Minibinder variants against a FAS1-like dehydratase domain

A tryptophan at the end of a target strand marks this binding site, offering its backbone for hydrogen bonds and its broad ring for side-chain packing. The target is a FAS1-like dehydratase domain-containing protein from Actinomycetota, and its partner is a 75-residue minibinder. All structures and outcomes here are computed rather than measured, so real binding may differ.

Target sequence: MPMNQSLKGKEYQEVSFPVERDRVVQFADAIGERNPLYRDAEAAKAAGYGEQLAPPTFVTVMQIMTSGQVVLDQELGLNYMMVVHGEQEYEWRRPVVVGDVLKAVPRIADIYAKGPNEFLVIEADIKDASGETVVVARSTLLSRGTASSGG

Starting binder sequence: MSKLLLMEVAQFQLVSSINIVAAGSKVTLTNSEDGSKVEIRYKNLKTGEKKSVVLEYEKFSTPEEVAEEVLKQLQ

Modelled complex:
Amino acid sequence: MPMNQSLKGKEYQEVSFPVERDRVVQFADAIGERNPLYRDAEAAKAAGYGEQLAPPTFVTVMQIMTSGQVVLDQELGLNYMMVVHGEQEYEWRRPVVVGDVLKAVPRIADIYAKGPNEFLVIEADIKDASGETVVVARSTLLSRGTASSGG
Amino acid sequence: MSKLLLMEVAQFQLVSSINIVAAGSKVTLTNSEDGSKVEIRYKNLKTGEKKSVVLEYEKFSTPEEVAEEVLKQLQ
Repeated sequence: MPMNQSLKGKEYQEVSFPVERDRVVQFADAIGERNPLYRDAEAAKAAGYGEQLAPPTFVTVMQIMTSGQVVLDQELGLNYMMVVHGEQEYEWRRPVVVGDVLKAVPRIADIYAKGPNEFLVIEADIKDASGETVVVARSTLLSRGTASSGG
Repeated sequence: MSKLLLMEVAQFQLVSSINIVAAGSKVTLTNSEDGSKVEIRYKNLKTGEKKSVVLEYEKFSTPEEVAEEVLKQLQ
């Protein structure tokens, strides 16, 4: 059963995600990151930053909360048994820092079919508390064989 | 080693090896059709500099192995 293409452009509920020091360090540990920019505020200041940085990929934690709203939307009709993650994209406008409160409204940027398969593009413009874009995240999900009824 | 952890370590190591923290940077991860590989592409949107690595998910047991392979491919 195909996805509901009338939901192109649908916006979901805003997610608010505070960037906390202990979680940044735990993330850095999990990925084997040893750079003191992500572990030590004094090292970040010495390198010319105003605060300890989060590793660039730390925003993936937030994307689970944004993309999850889209994936769980029953009006969309996504068949979880057929889905794989085809592509992930991030574009940073500045580093994420400890103390940021990141906010994003997830949006369906596109739904389309190509051959037997369907594609769902989810976009989140992740902003700081002042409303400035920090990172744009885009996920492309592939729904295998669902472009036609009964697929 | 999980596919998610491998992707995160490889993406991070690629970005770290080019000594760039974020401003005007773009990273794209694309899984192969059979799901055995991931290509990770970096682009500096201000200078046009590009880097990429291709990793096979089954080749690595530890984050350190992933980091070593990323550095090897970037040399």

The binder's first strand, from Gly24 to Asn31, pairs with the target strand running from His85 to Trp92. The binder's first helix lies against the neighbouring surface, which includes target Ile31, Glu33 and Tyr90, and a binder loop links this helix to the strand. Each mutant is made from the running best, initially the starting design, and compared with it. A mutation is carried forward only if it improves the prediction.

With threonine in place of Gln11, the binder likely binds as before. In the first helix, glutamine rests against target Tyr90, whereas the shorter threonine touches target Thr57. Binder Leu29 also picks up a contact with target Gln88. Trading one neighbour for another appears to be an even exchange, and the starting design remains the running best.

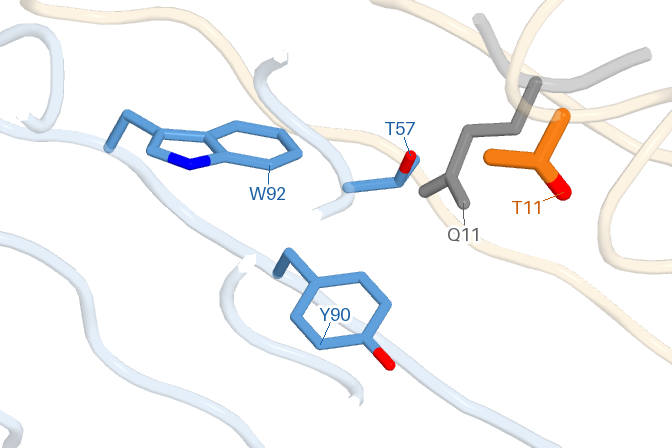
Threonine (orange) in place of binder Gln11 (gray), with target Thr57, Tyr90 and Trp92 in blue. Dashes in these pictures mark polar contacts in a single prediction; the description keeps to bonds found in a majority of the models.

With methionine in place of Gln11, the modelled interface is far more stable. Where glutamine meets only target Tyr90, methionine reaches Thr57, Tyr90 and Trp92. Binder Ala22 gains contact with target Pro56, as does binder Leu29 with target Gln88. The flexible side chain may help helix, loop and strand settle together in this particular sequence, though the gain cannot be assigned to any one contact. This mutant becomes the running best.

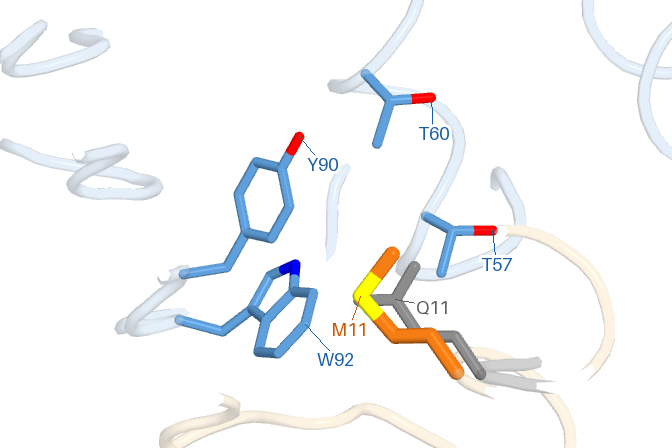
Methionine in place of binder Gln11, with target Thr57, Thr60, Tyr90 and Trp92.

With isoleucine in place of Glu8, affinity for the target is predicted to fall sharply. This glutamate in the binder's first helix lies against target Phe27 and Thr60 and hydrogen bonds to Thr60. Isoleucine touches both, and Thr57 too, but its side chain cannot form the bond. Binder Val15 and Ala22 also lose target Trp92, and target Pro56 contacts binder Ile20 instead of Ala22. The polar anchor may therefore help seat the surrounding residues. Glu8 stays.

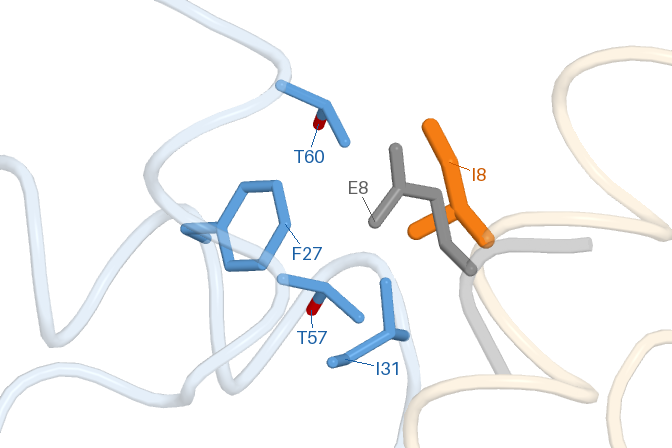
Isoleucine in place of binder Glu8, with target Phe27, Ile31, Thr57 and Thr60.

Asparagine in place of Phe12 gives an interface that is likely better than that of the running best. From the first helix, the phenylalanine ring spreads over target Ile31, Glu33, Tyr38, Pro55 and Pro56. Asparagine covers less, touching Ile31 and Thr57, but forms a hydrogen bond to Glu33. Binder Glu8 also gains a backbone hydrogen bond with target Thr57. A donor plausibly suits the target's carboxylate better than a nonpolar ring does. Asn12 joins Met11 in the running best.

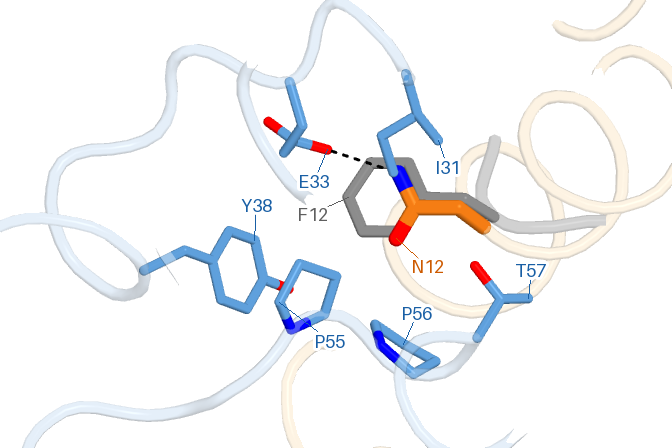
Asparagine in place of binder Phe12, with target Ile31, Glu33, Tyr38, Pro55, Pro56 and Thr57.

With glycine in place of Val21, the binder is expected to bind about as tightly as before. This loop valine leans on target Tyr49 and Pro95, while glycine only grazes them, along with Leu53 and Arg94. Nearby, binder Ile20 gains a backbone hydrogen bond to target Tyr38, and binder Ala23 meets target Arg94. These adjustments may offset the missing side chain. Val21 is retained.

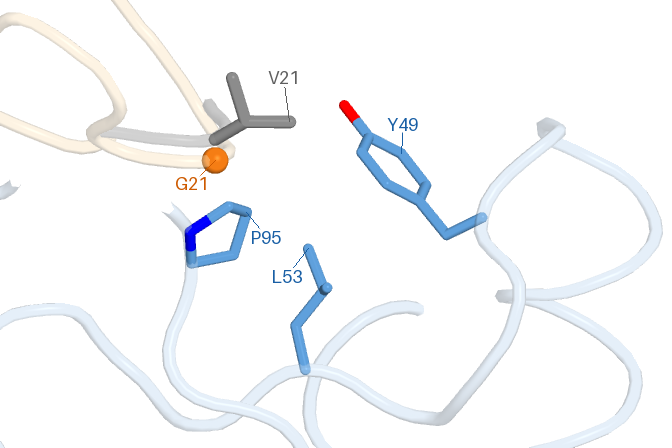
Glycine in place of binder Val21, with target Tyr49, Leu53 and Pro95.

The predicted interface with methionine in place of Val21 is about as stable as before. Methionine sits against the same target residues as valine, Tyr49 and Pro95, and its extra length finds no new partner. Taken with the glycine mutant, this suggests that side-chain size matters little at this point in the loop.

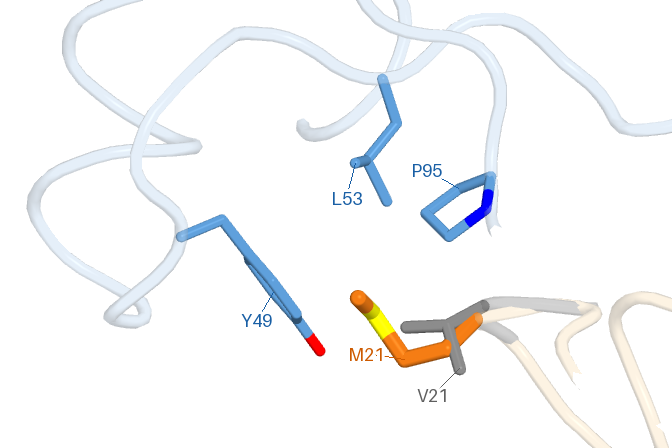
Methionine in place of binder Val21, with target Tyr49, Leu53 and Pro95.

With tyrosine in place of Gly24, predicted affinity stays about level. At the start of the binder's first strand, either residue makes a backbone hydrogen bond with target Trp92. That pairing needs no side chain, and the added ring gains no contact, which may explain why so large a change has so little effect.

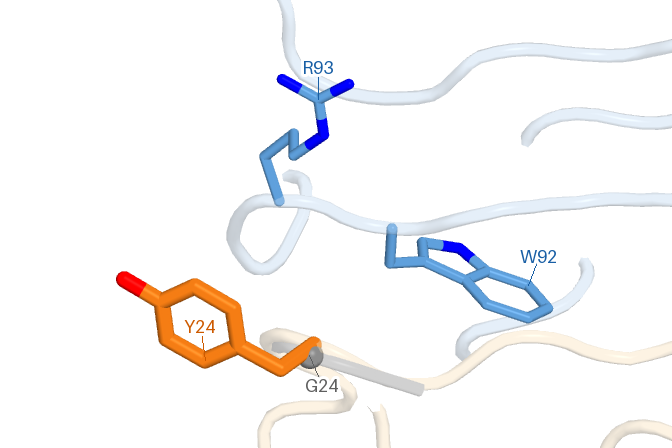
Tyrosine in place of binder Gly24, with target Trp92 and Arg93.

Glutamine in place of Ser25 gives an interface that is likely worse than that of the running best. Serine and glutamine both pair with target Trp92 through the strand backbone, and no other contact changes. The contacts do not explain the decline. The binder keeps Ser25.

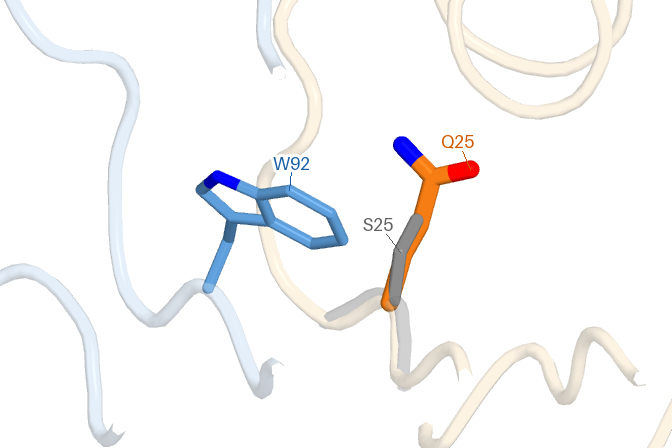
Glutamine in place of binder Ser25, with target Trp92.

With threonine in place of Pro63, the binder likely binds much as it did. This position lies in the second helix and touches target Ile31 with either residue. Threonine's methyl group may stand in for the nonpolar surface of the proline ring. A backbone hydrogen bond also appears between binder Ile20 and target Tyr38, without evident benefit.

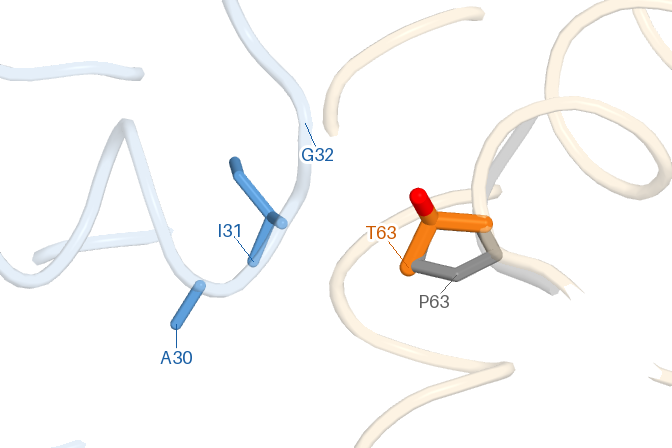
Threonine in place of binder Pro63, with target Ala30, Ile31 and Gly32.

The modelled interface with valine in place of Ile20 is roughly as stable as before. Valine is one carbon smaller but preserves the loop's contact with target Leu37, and its backbone hydrogen bonds to target Tyr38. Binder Ser16 now touches target Tyr38 and Pro56, and binder Ala23 touches target Arg94. These extra contacts do not amount to a better prediction, so Ile20 stays.

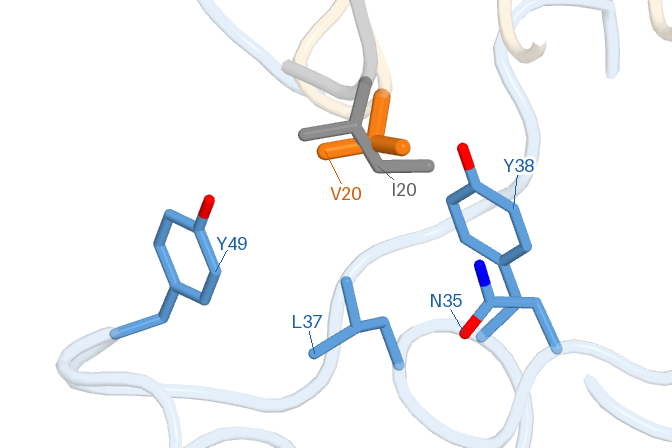
Valine in place of binder Ile20, with target Asn35, Leu37, Tyr38 and Tyr49.

With asparagine in place of Met11, affinity is expected to stay put. In the running best, methionine contacts target Thr57 and Tyr90. Asparagine keeps only Thr57, but binder Leu29 takes up a contact with Tyr90, which may compensate. Methionine's earlier advantage over glutamine arises beside binder Phe12, whereas this mutant has Asn12, so the needs of position 11 may depend on its neighbours. A long nonpolar side chain seems not to be essential here, although Met11 is retained.

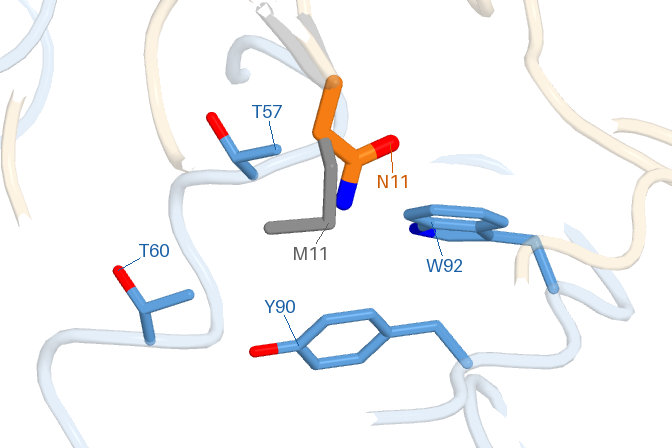
Asparagine in place of binder Met11, with target Thr57, Thr60, Tyr90 and Trp92.

Isoleucine in place of Thr30 yields an interface likely on a par with that of the running best. Near the end of the binder strand, threonine hydrogen bonds to target Glu87. Isoleucine simply rests against that residue, and binder Thr28 loses its own contact with it. Both side chains are beta-branched and suit a strand, which may matter more here than the hydrogen bond.

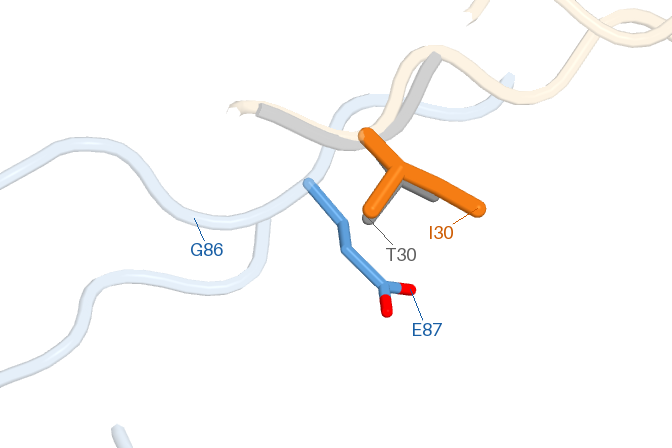
Isoleucine in place of binder Thr30, with target Gly86 and Glu87.

With isoleucine in place of Val27, the binder is predicted to hold the target about as well as before. Both residues pair with the backbone of target Tyr90 and lie against target Trp92, so this mid-strand site seems to have room for another carbon. Binder Lys26 loses its packing and salt bridge with target Glu89, while binder Thr28 gains packing there, at no apparent net cost.

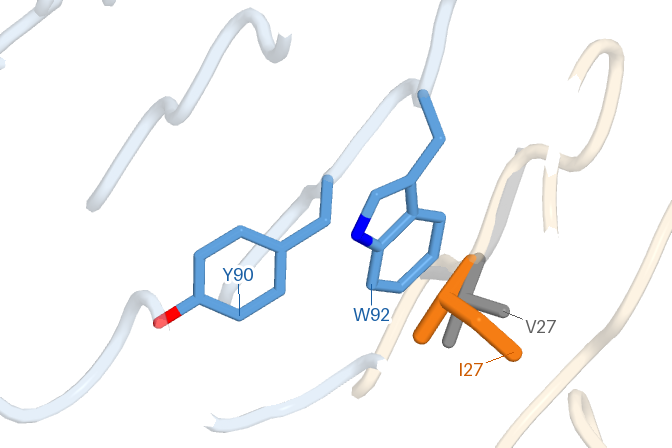
Isoleucine in place of binder Val27, with target Tyr90 and Trp92.

The computed interface with aspartate in place of Glu8 is about as stable as before. Though shorter, aspartate keeps the contacts with target Phe27 and Thr60, the hydrogen bond to Thr60 and the backbone hydrogen bond with Thr57. Binder Ile20 adds a backbone bond to target Tyr38. Set beside the isoleucine mutant at position 8, this suggests that the carboxylate matters more than the length of the chain carrying it.

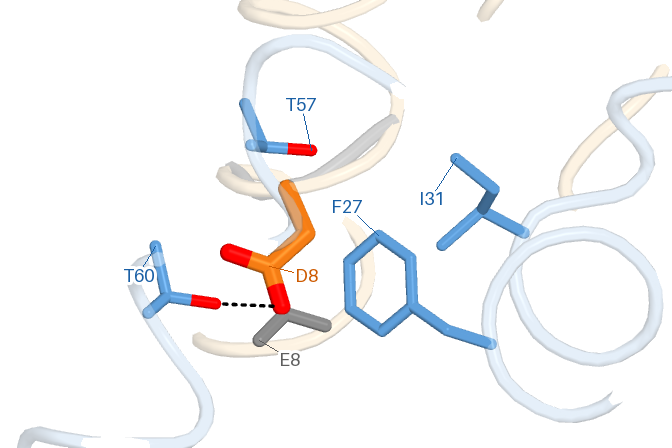
Aspartate in place of binder Glu8, with target Phe27, Ile31, Thr57 and Thr60.

With histidine in place of Lys26, predicted affinity hardly moves. Lysine reaches across the paired strands to form a salt bridge with target Glu89. Histidine stays against Glu89 and hydrogen bonds to it, while binder Thr28 loses its hydrogen bond to the same residue. A polar partner appears sufficient here, even without the salt bridge.

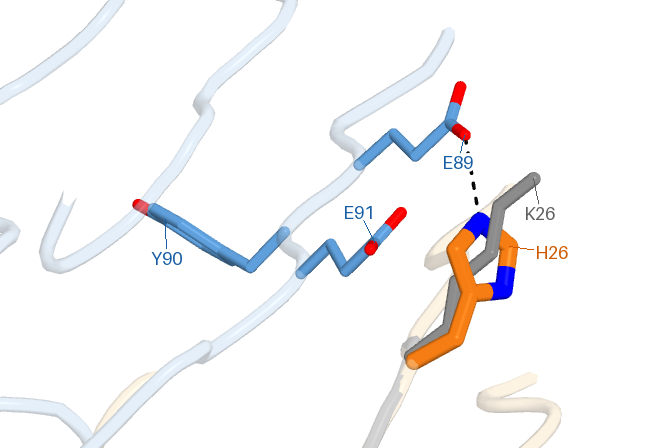
Histidine in place of binder Lys26, with target Glu89, Tyr90 and Glu91.

With methionine in place of Leu29, the binder likely binds as before. Each residue pairs with the backbone of target Gln88 and lays its side chain against that glutamine. The two are nonpolar and similar in volume, which probably makes them interchangeable at this strand position.

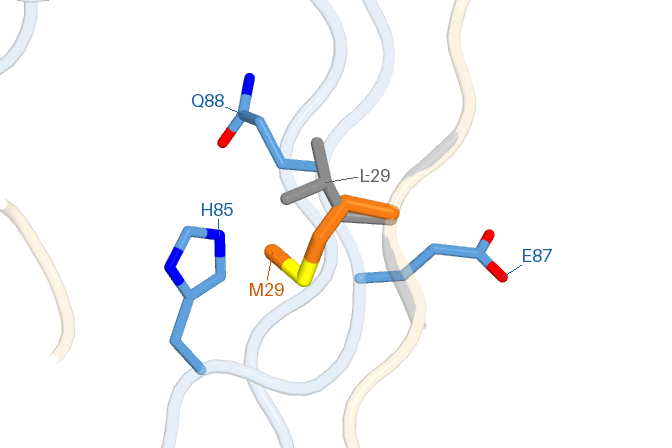
Methionine in place of binder Leu29, with target His85, Glu87 and Gln88.

Histidine in place of Asn12 gives an interface that likely matches that of the running best. Histidine keeps the contact with target Ile31 and the hydrogen bond to target Glu33. It gives up Thr57 and lies against Glu33, Tyr38 and Pro55, much as phenylalanine does. A ring is thus tolerated, and the hydrogen bond is plausibly what sets both polar residues apart from phenylalanine. Asn12 stays.

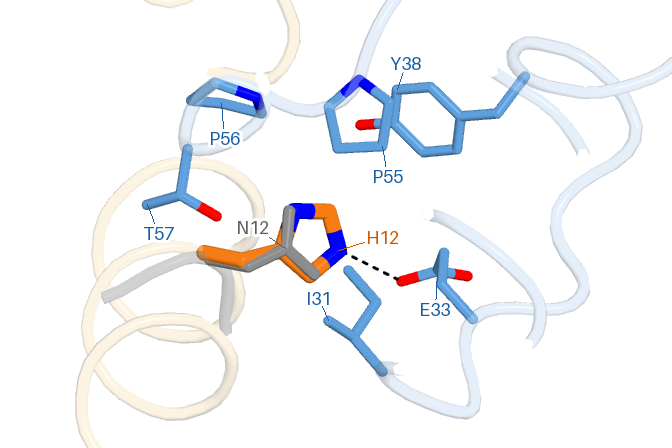
Histidine in place of binder Asn12, with target Ile31, Glu33, Tyr38, Pro55, Pro56 and Thr57.

The best design overall carries methionine in place of Gln11 and asparagine in place of Phe12. It is predicted to bind far better than the starting design, and its interface is modelled with confidence.

Final binder sequence: MSKLLLMEVAMNQLVSSINIVAAGSKVTLTNSEDGSKVEIRYKNLKTGEKKSVVLEYEKFSTPEEVAEEVLKQLQ

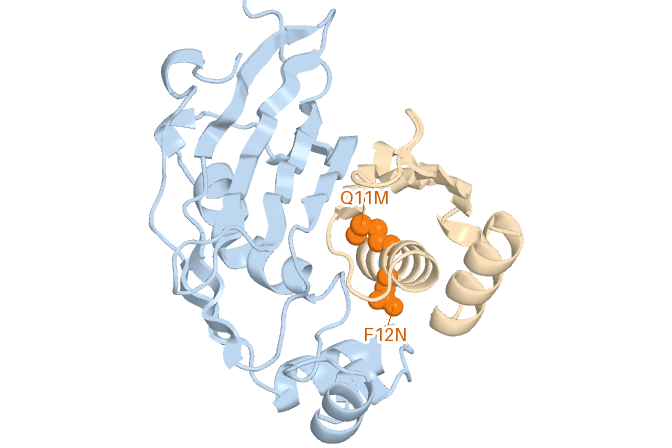
The whole final complex, with the target in pale blue, the binder in pale orange, and the binder's Met11 and Asn12 side chains as orange spheres.

Against this target, the predictions favor a binder that pairs a strand with target His85 to Trp92 and presents well-placed polar groups from an adjacent helix. At binder position 8, they favor glutamate or aspartate, hydrogen bonded to target Thr60. At position 12, they favor asparagine or histidine, which can bond to target Glu33 while touching Ile31. At position 11, methionine does far better than glutamine, and threonine brings no gain, but asparagine serves about as well as methionine once Asn12 is present.

Along the binder strand, backbone pairing persists through varied side chains. The predictions accept valine or isoleucine at position 27 against target Trp92, leucine or methionine at 29, and lysine or histidine at 26 opposite target Glu89. Binder positions 20, 21, 24, 30 and 63 tolerate the mutations tried, with no reward for added bulk or contacts alone. The choices to avoid, by these predictions, are glutamine in place of Ser25 and nonpolar residues at positions 8 and 12 that forgo the hydrogen bonds to target Thr60 and Glu33.